# Designing a minibinder against a Mucorales REX1-B-domain protein

The target is the DNA repair REX1-B-domain-containing protein from Mucorales.

Target sequence: MSNPVLKKLQQLQRAQETRIALYQEFEEAYQDYLKEKCPEEQYSSICKIVTEGFQEVSWEIQAIESDFRDTDRADLAQLVRRLQLAEKEKLNDASTVRIQIYTIESKKGDMDYDATVEEAKQKLQHTMAEIQEAWDDIRQEMAEQAYEE

Starting minibinder: NDEDDIKEVKKAKAILKAIIKILKIVNAFQPDNEDLQEFIDALEDIVDGDVDPDDFEEAFEDLEDFLDDLLDALDDDDKFLKRVARILKRFAKN

Modelled complex:
């Protein structure tokens, strides 16, 4: 393990795996809530917990970005920055979908549920494609660094 | 070196503070769980203290052991606590 760039990219990958796991836990709790299998208080607590988790992952990845910048790899820092901007947009997109559903339950009849939710889901899918593109570039760099070991 | 140790302690302290926040949410759902309350208190003492990296490593190992015991004791139907324990284990390993 003599390649510090590769170790840092592996750290980034582990942080991203945590973020994906948080999305999975949130999605399962959300589906349970929609099916009335999860009390609202428990669902709200999961949202708070997942939000704390996303914050911690974001801070760790920001530190990785700073370390790349400090070690004269501004190209990798910019790639991490691109990932973080897309992930921030994904979090906003997912929160918008969740808020639309809560709003409908709270103020029944105030919104066109199907059209609004579908628009938010399509934006989320576009943002997820941008994240995948950033990860394809990150995986390419990891492969190049592993060859240099 | 001492600068790397300082950065490592700051990161570990931030993660442990987030874990404590999450455990306090769980404690609100289990106010009678004295083992959980004692564990939270012990973690707060570590975070509030002037401790070295070895103390944080021990705290994370203790957290993993506590979570393993909690998961072993849970019913298959306790989805909320199982989900929270899975999230906490992710942070304890990172």
């Amino acid at each position: 393990m003599s390649n510090p760039v590769l170790k840092k990219l592996q750290q980034l990958q582990r942080a991203q795996e945590t973020r994906i796991a948080l999305y999975q836990e949130f999605e399962e709790a959300y589906q349970d809530y929609l099916k009335e299998k999860c009390p609202e208080e428990q669902y709200s607590s999961i949202c708070k917990i997942v939000t704390e988790g996303f914050q911690e992952v974001s801070w760790e990845i920001q530190a990785i970005e700073s370390d790349f910048r400090d070690t004269d790899r501004a190209d990798l820092a910019q790639l991490v920055r691109r990932l973080q901007l897309a992930e921030k947009e994904k979090l906003n997109d997912a929160s918008t979908v969740r808020i639309q559903i809560y709003t409908i339950e709270s103020k029944k009849g105030d919104m066109d549920y199907d059209a609004t939710v579908e628009e938010a889901k399509q934006k989320l899918q576009h943002t997820m494609a941008e994240i995948q593109e950033a990860w394809d570039d990150i995986r390419q760099e990891m492969a190049e660094q592993a060859y240099e070991e | 070196n001492d600068e790397d140790d300082i950065k490592e302690v700051k990161k570990a302290k931030a993660i442990l503070k987030a874990i404590i926040k999450i455990l306090k949410i769980v404690n609100a759902f289990q106010p009678d769980n004295e083992d959980l309350q004692e564990f939270i208190d012990a973690l707060e003492d570590i975070v509030d203290g002037d401790v070295d990296p070895d103390d944080f490593e021990e705290a994370f190992e203790d957290l993993e052991d506590f979570l393993d015991d909690l998961l072993d004791a849970l019913d298959d139907d306790d989805k909320f606590l199982k989900r929270v324990a899975r999230i906490l284990k992710r942070f304890a390993k990172n």

All structures and binding outcomes here are computer predictions, not measurements.

## Helix 4 at positions 80 and 83

Trial 1 mutates the binder's Phe80 to Asn. In the starting design, this ring on helix 4 rests against the target's Gln42, Ser45 and Ile46. Predicted affinity decreases sharply, and the binder can no longer be placed on the target with confidence. A small polar amide probably cannot cover the surface that the ring buries.

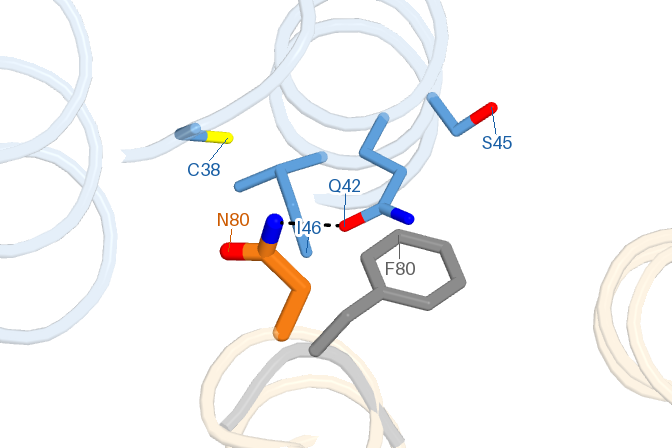
Phe80 to Asn, with the old side chain in gray, the new one in orange, and the target's Cys38, Gln42, Ser45 and Ile46 in blue. Dashes in these pictures mark polar contacts in a single prediction; the discussion ignores those that don't recur across predictions.

Trial 2 changes the binder's Arg83 to Val. The arginine forms salt bridges with the target's Glu25, Glu28 and Asp32, hydrogen-bonds to the backbone of Glu25, and lies against Ala29 and Ile46. The mutation is expected to hurt badly. No reliable complex emerges, likely because valine has neither the reach nor the charge to engage this acidic patch.

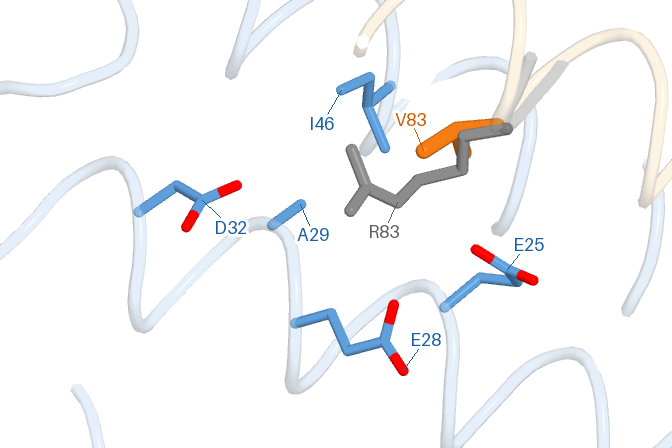
Arg83 to Val, beside the target's Glu25, Glu28, Ala29, Asp32 and Ile46.

Trial 3 combines Phe80 to Met, Arg83 to Leu and Val84 to Ile in the binder. Phe80 and Arg83 both touch the target's Ile46, and Val84 touches its Ile49. The calculation strongly disfavors the set and finds no dependable binding position. The lost arginine charge is a plausible cause, but the three effects cannot be separated.

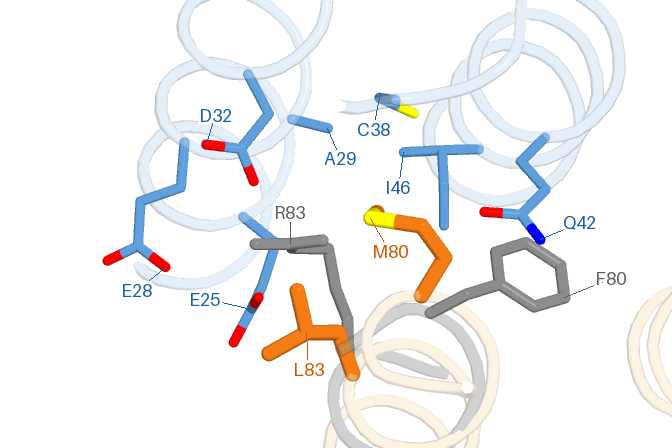
Arg83 to Leu and Phe80 to Met, near the target's Glu25, Glu28, Asp32, Gln42 and Ile46.

Trial 4 mutates the binder's Arg83 to Tyr, replacing the partner of the target's acidic patch with a large ring that can hydrogen-bond. Predicted affinity falls steeply, and the binder's placement is uncertain. Together with the valine result, this suggests that the site needs a long, positively charged side chain and that bulk is no substitute.

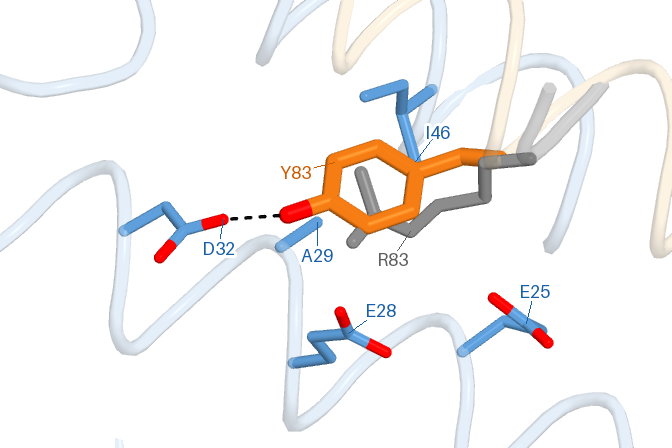
Arg83 to Tyr, with the target's Glu25, Glu28, Ala29, Asp32 and Ile46.

## Along helices 1 and 4

Trial 5, still on the starting binder, changes Ile15 to Pro, Phe29 to Tyr and Asp78 to Glu. On helix 1, Ile15 grazes the target's Glu56, and Phe29 lies against its Glu41, Gln42 and Ser45. Asp78, in a loop, has no lasting target contact. Predicted affinity is essentially unchanged, and the mutations are not kept.

Tyr29 still meets the target's Glu41 and Gln42 and adds a hydrogen bond to Gln42. The binder's Ile25 and Arg86 gain packing against the target's Lys48 and Glu25, respectively, while its Lys11 loses a salt bridge to Glu60 and its Asn94 a hydrogen bond to Thr18. Gains and losses may cancel. Proline usually strains a helix, yet no net cost shows here.

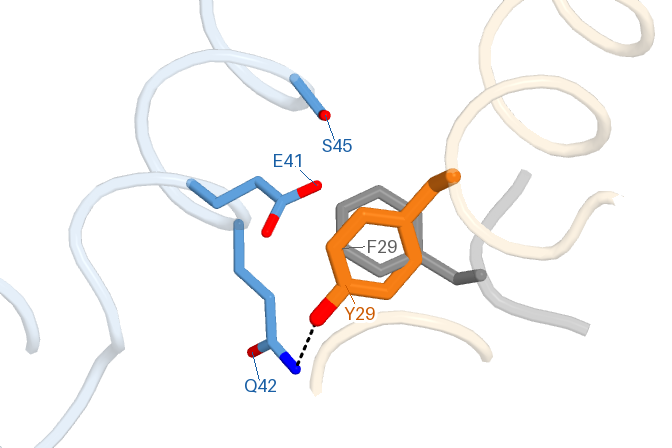
Phe29 to Tyr, next to the target's Glu41, Gln42 and Ser45.

Trial 6 mutates the binder's Lys11 to Ala, Arg86 to Lys and Phe91 to Ser. Lys11 pairs with the target's Glu60 and Arg86 with its Glu25, while Phe91 nestles among the target's Thr18, Leu22, Gly53, Glu56 and Val57. The combination is expected to hurt. The binder sits differently, and none of the new residues holds a steady contact. Removing the ring probably costs an anchor, though the lost salt bridges may also contribute.

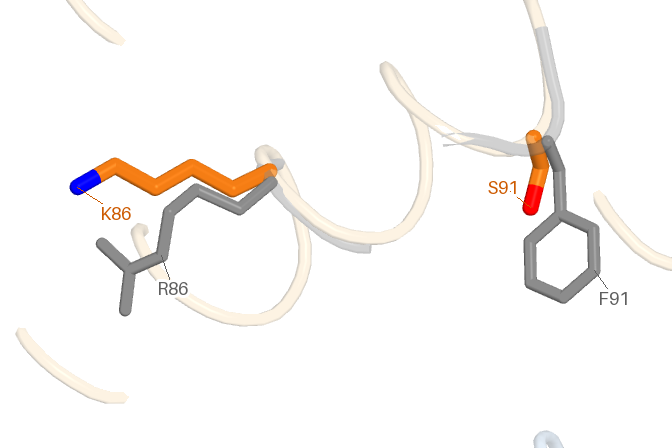
The binder mutations Phe91 to Ser and Arg86 to Lys.

Trial 7 changes the binder's Ile87 to Val. The isoleucine sits on helix 4, between the target's Leu22, Glu25 and Ile49. Predicted affinity decreases greatly, leaving no trustworthy model of the complex. Valine is only one carbon smaller, which suggests that this largely hydrophobic site needs to be filled closely.

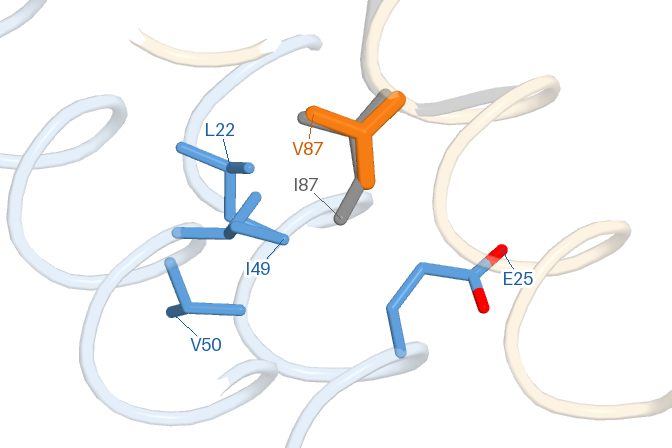
Ile87 to Val, among the target's Leu22, Glu25, Ile49 and Val50.

Trial 8 brings together Ala14 to Val, Phe80 to Glu and Arg83 to Ile. The binder's Ala14 only brushes the target's Glu56, whereas Phe80 and Arg83 cover the target's Ile46 and the acidic patch beside it. This variant is heavily disfavored by the calculation and has no well-defined placement. Removing a positive charge and adding a negative one near an acidic surface is a likely cause, although no mutation is isolated.

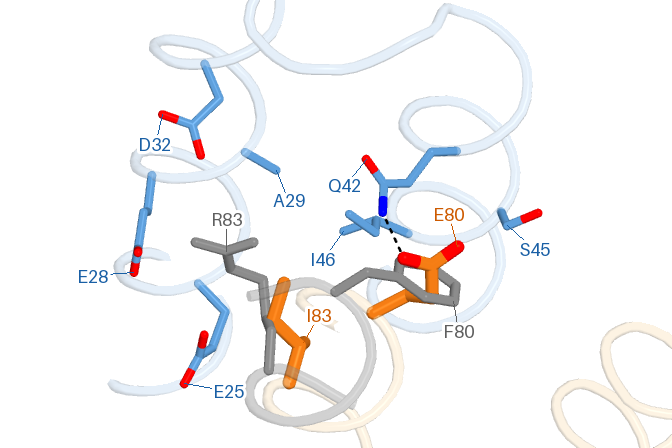
Arg83 to Ile and Phe80 to Glu, near the target's Glu25, Glu28, Asp32, Gln42 and Ile46.

## The contact face of helix 4

Trial 9 mutates the binder's Arg90 to Ile. This arginine leans on the target's Ala21 without forming a salt bridge. The calculation is about indifferent, so the starting design stays. Ile90 touches the target's Thr18 as well as Ala21, but the binder's Ile87 and Phe91 lose contact with the target's Leu22, and Phe91 also with Thr18. The new packing seems to come at its neighbors' expense.

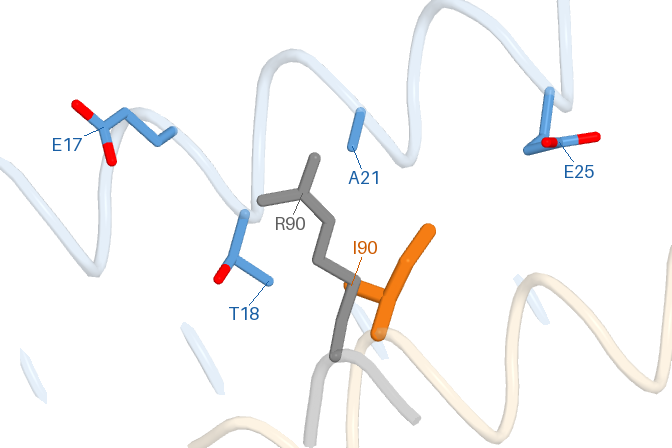
Arg90 to Ile, with the target's Glu17, Thr18, Ala21 and Glu25.

Trial 10 changes the binder's Arg86 to His, at a position that forms a salt bridge with the target's Glu25. A large decrease in predicted affinity follows, with no convincing docked arrangement. Histidine, shorter and mostly neutral, probably cannot keep the bridge. That may be only part of the reason, since the lysine variant in trial 6 also loses it and suffers less.

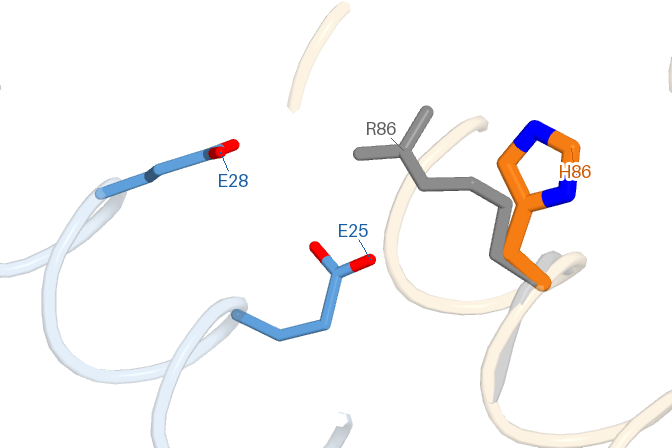
Arg86 to His, beside the target's Glu25 and Glu28.

Trial 11 mutates the binder's Arg90 to Asn, again replacing the side chain that rests on the target's Ala21. The calculation disfavors it. Asn90 only skims the target's Thr18 and Ala21, so a short polar residue apparently gives up the packing that arginine's stem or isoleucine supplies.

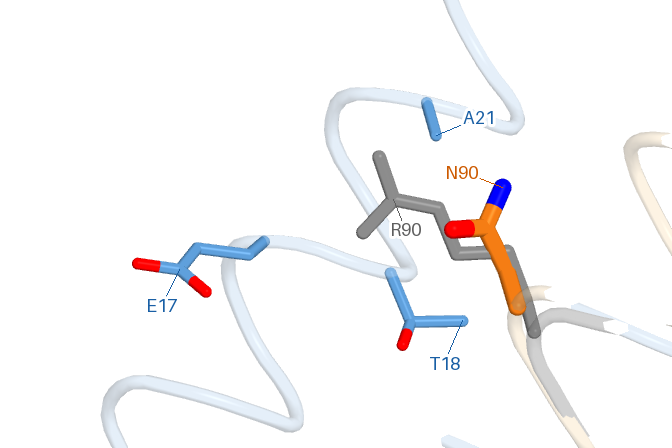
Arg90 to Asn, near the target's Glu17, Thr18 and Ala21.

Trial 12 combines Ala14 to Val, Phe80 to Leu and Val84 to Ile in the binder. Ala14 lies at the edge of the target's Glu56, Phe80 on its Gln42, Ser45 and Ile46, and Val84 on its Ile49. These mutations are expected to hurt severely. The binding position becomes unreliable even with Arg83 intact. All three residues remain hydrophobic, so shape is the likely problem: leucine may be a poor substitute for the flat ring, or the larger residues may crowd their sites.

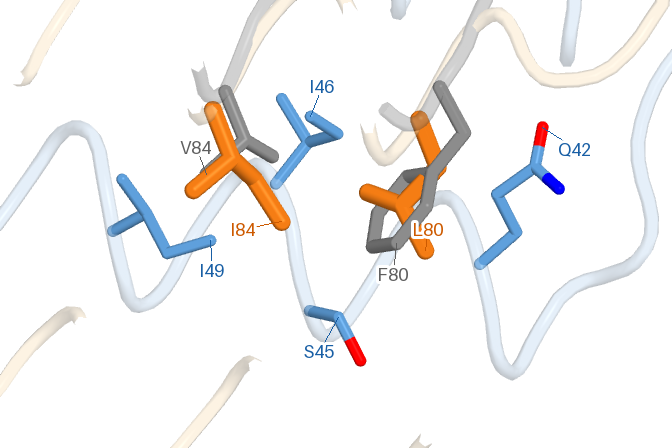
Phe80 to Leu and Val84 to Ile, with the target's Gln42, Ser45, Ile46 and Ile49.

## The edges of the interface

Trial 13 changes the binder's Lys11 to Arg, on helix 1, where the lysine pairs with the target's Glu60. Predicted affinity increases, and this becomes the best design so far. Arg11 makes the same salt bridge, so the contacts alone do not explain the gain. Its broad guanidinium group may meet the carboxylate with better geometry.

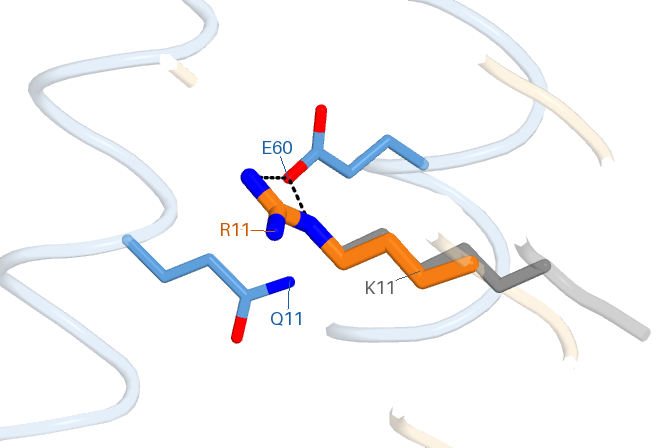
Lys11 to Arg, beside the target's Gln11 and Glu60.

Trial 14 keeps Arg11 and mutates the binder's Lys79 to Glu. In the best design so far, this helix 4 lysine forms a salt bridge with the target's Asp32. Predicted affinity holds roughly level, and Lys79 is retained. Glu79 makes no lasting contact, which suggests that the bridge contributes little, perhaps because it is exposed to water.

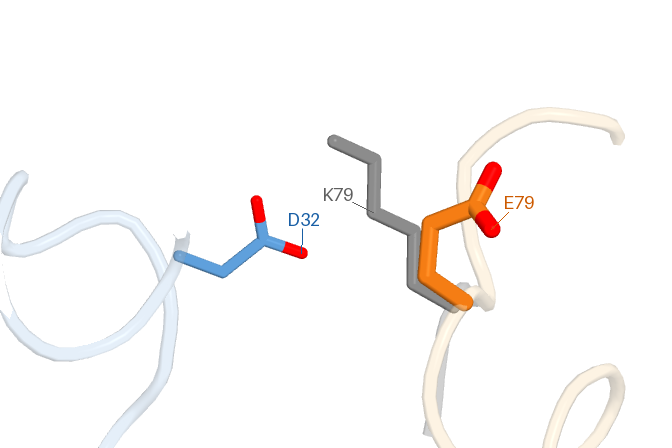
Lys79 to Glu, with the target's Asp32.

Trial 15 changes the binder's Asn27 to Leu, Val84 to Thr and Arg90 to Leu. Asn27 has no steady partner on the target, Val84 touches the target's Ile49, and Arg90 its Ala21. The set is favored by the calculation, and all three mutations join Arg11 in the best design so far.

Leu27 remains out of contact, and Thr84 still meets Ile49. Leu90 spreads across the target's Thr18, Ala21 and Leu22, and the binder's Phe80 now reaches Ile49 too. Leucine may fit position 90 without the disturbance seen with isoleucine, but no trial tests it alone, so the credit belongs to the set.

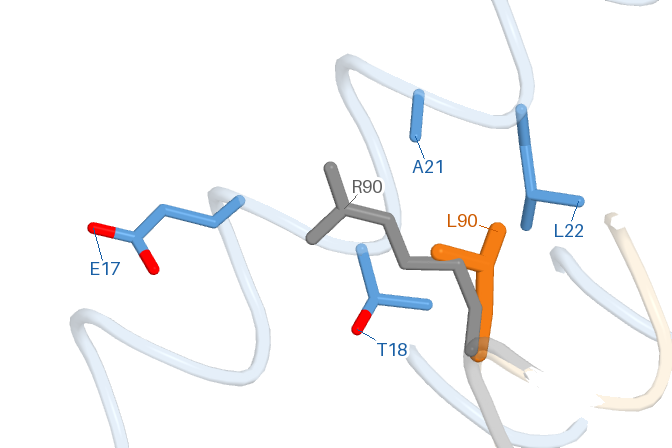
Arg90 to Leu, near the target's Glu17, Thr18, Ala21 and Leu22.

Trial 16 mutates the binder's Ala14 to Arg, where the methyl group makes only glancing contact with the target's Glu56. The mutation is expected to help and is kept. Arg14 lies along the target's Glu56 and Trp59 and forms salt bridges with Glu56 and Glu60, while the binder's Arg11 gains packing against Glu60. Arginine probably spans a gap that alanine leaves open, bringing positive charge to another acidic patch.

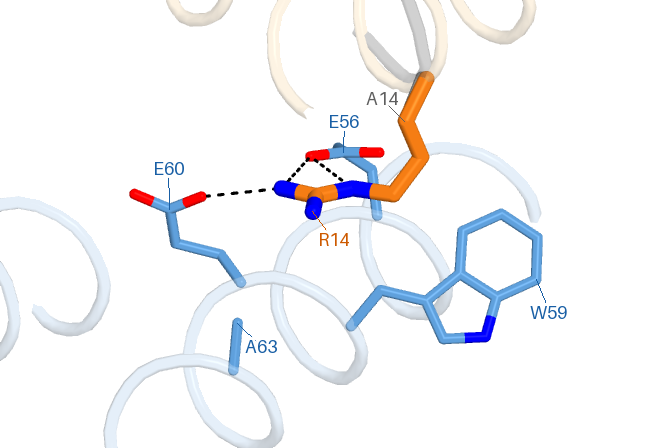
Ala14 to Arg, with the target's Glu56, Trp59, Glu60 and Ala63.

## The whole interface

The design from trial 16 is the best overall, with predicted binding far better than at the start. It carries Lys11 to Arg, Ala14 to Arg, Asn27 to Leu, Val84 to Thr and Arg90 to Leu.

Final sequence: NDEDDIKEVKRAKRILKAIIKILKIVLAFQPDNEDLQEFIDALEDIVDGDVDPDDFEEAFEDLEDFLDDLLDALDDDDKFLKRTARILKLFAKN

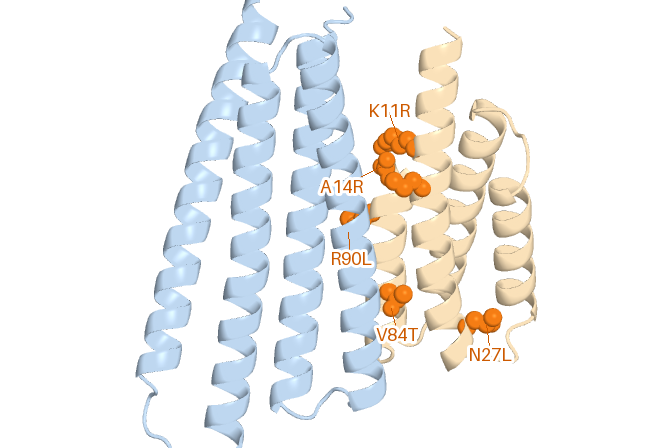
The final complex, with the target in pale blue, the binder in pale orange and the side chains that differ from the start as orange spheres.

Against this target, the predictions favor a closely fitted hydrophobic center flanked by arginines. On binder helix 4, Phe80 covers the surface around the target's Ile46, Ile87 fills the space between its Leu22 and Ile49, and Leu90 and Phe91 cover its Thr18 and Leu22. The support for Leu90 and Phe91 comes only from combined mutations. The binder's Arg83 and Arg86 engage the acidic patch around the target's Glu25, while Arg11 and Arg14 on helix 1 engage the one at Glu56 and Glu60.

The calculation disfavors uncharged replacements for Arg83 or Arg86, a smaller residue at 87, and a short polar residue at 80 or 90. Every variant lacking Phe80 fares much worse, so the predictions favor keeping that ring. They allow more freedom at binder position 79, which tolerates a charge reversal, and at 29 and 84, which accept tyrosine and threonine, respectively, in the combinations tried.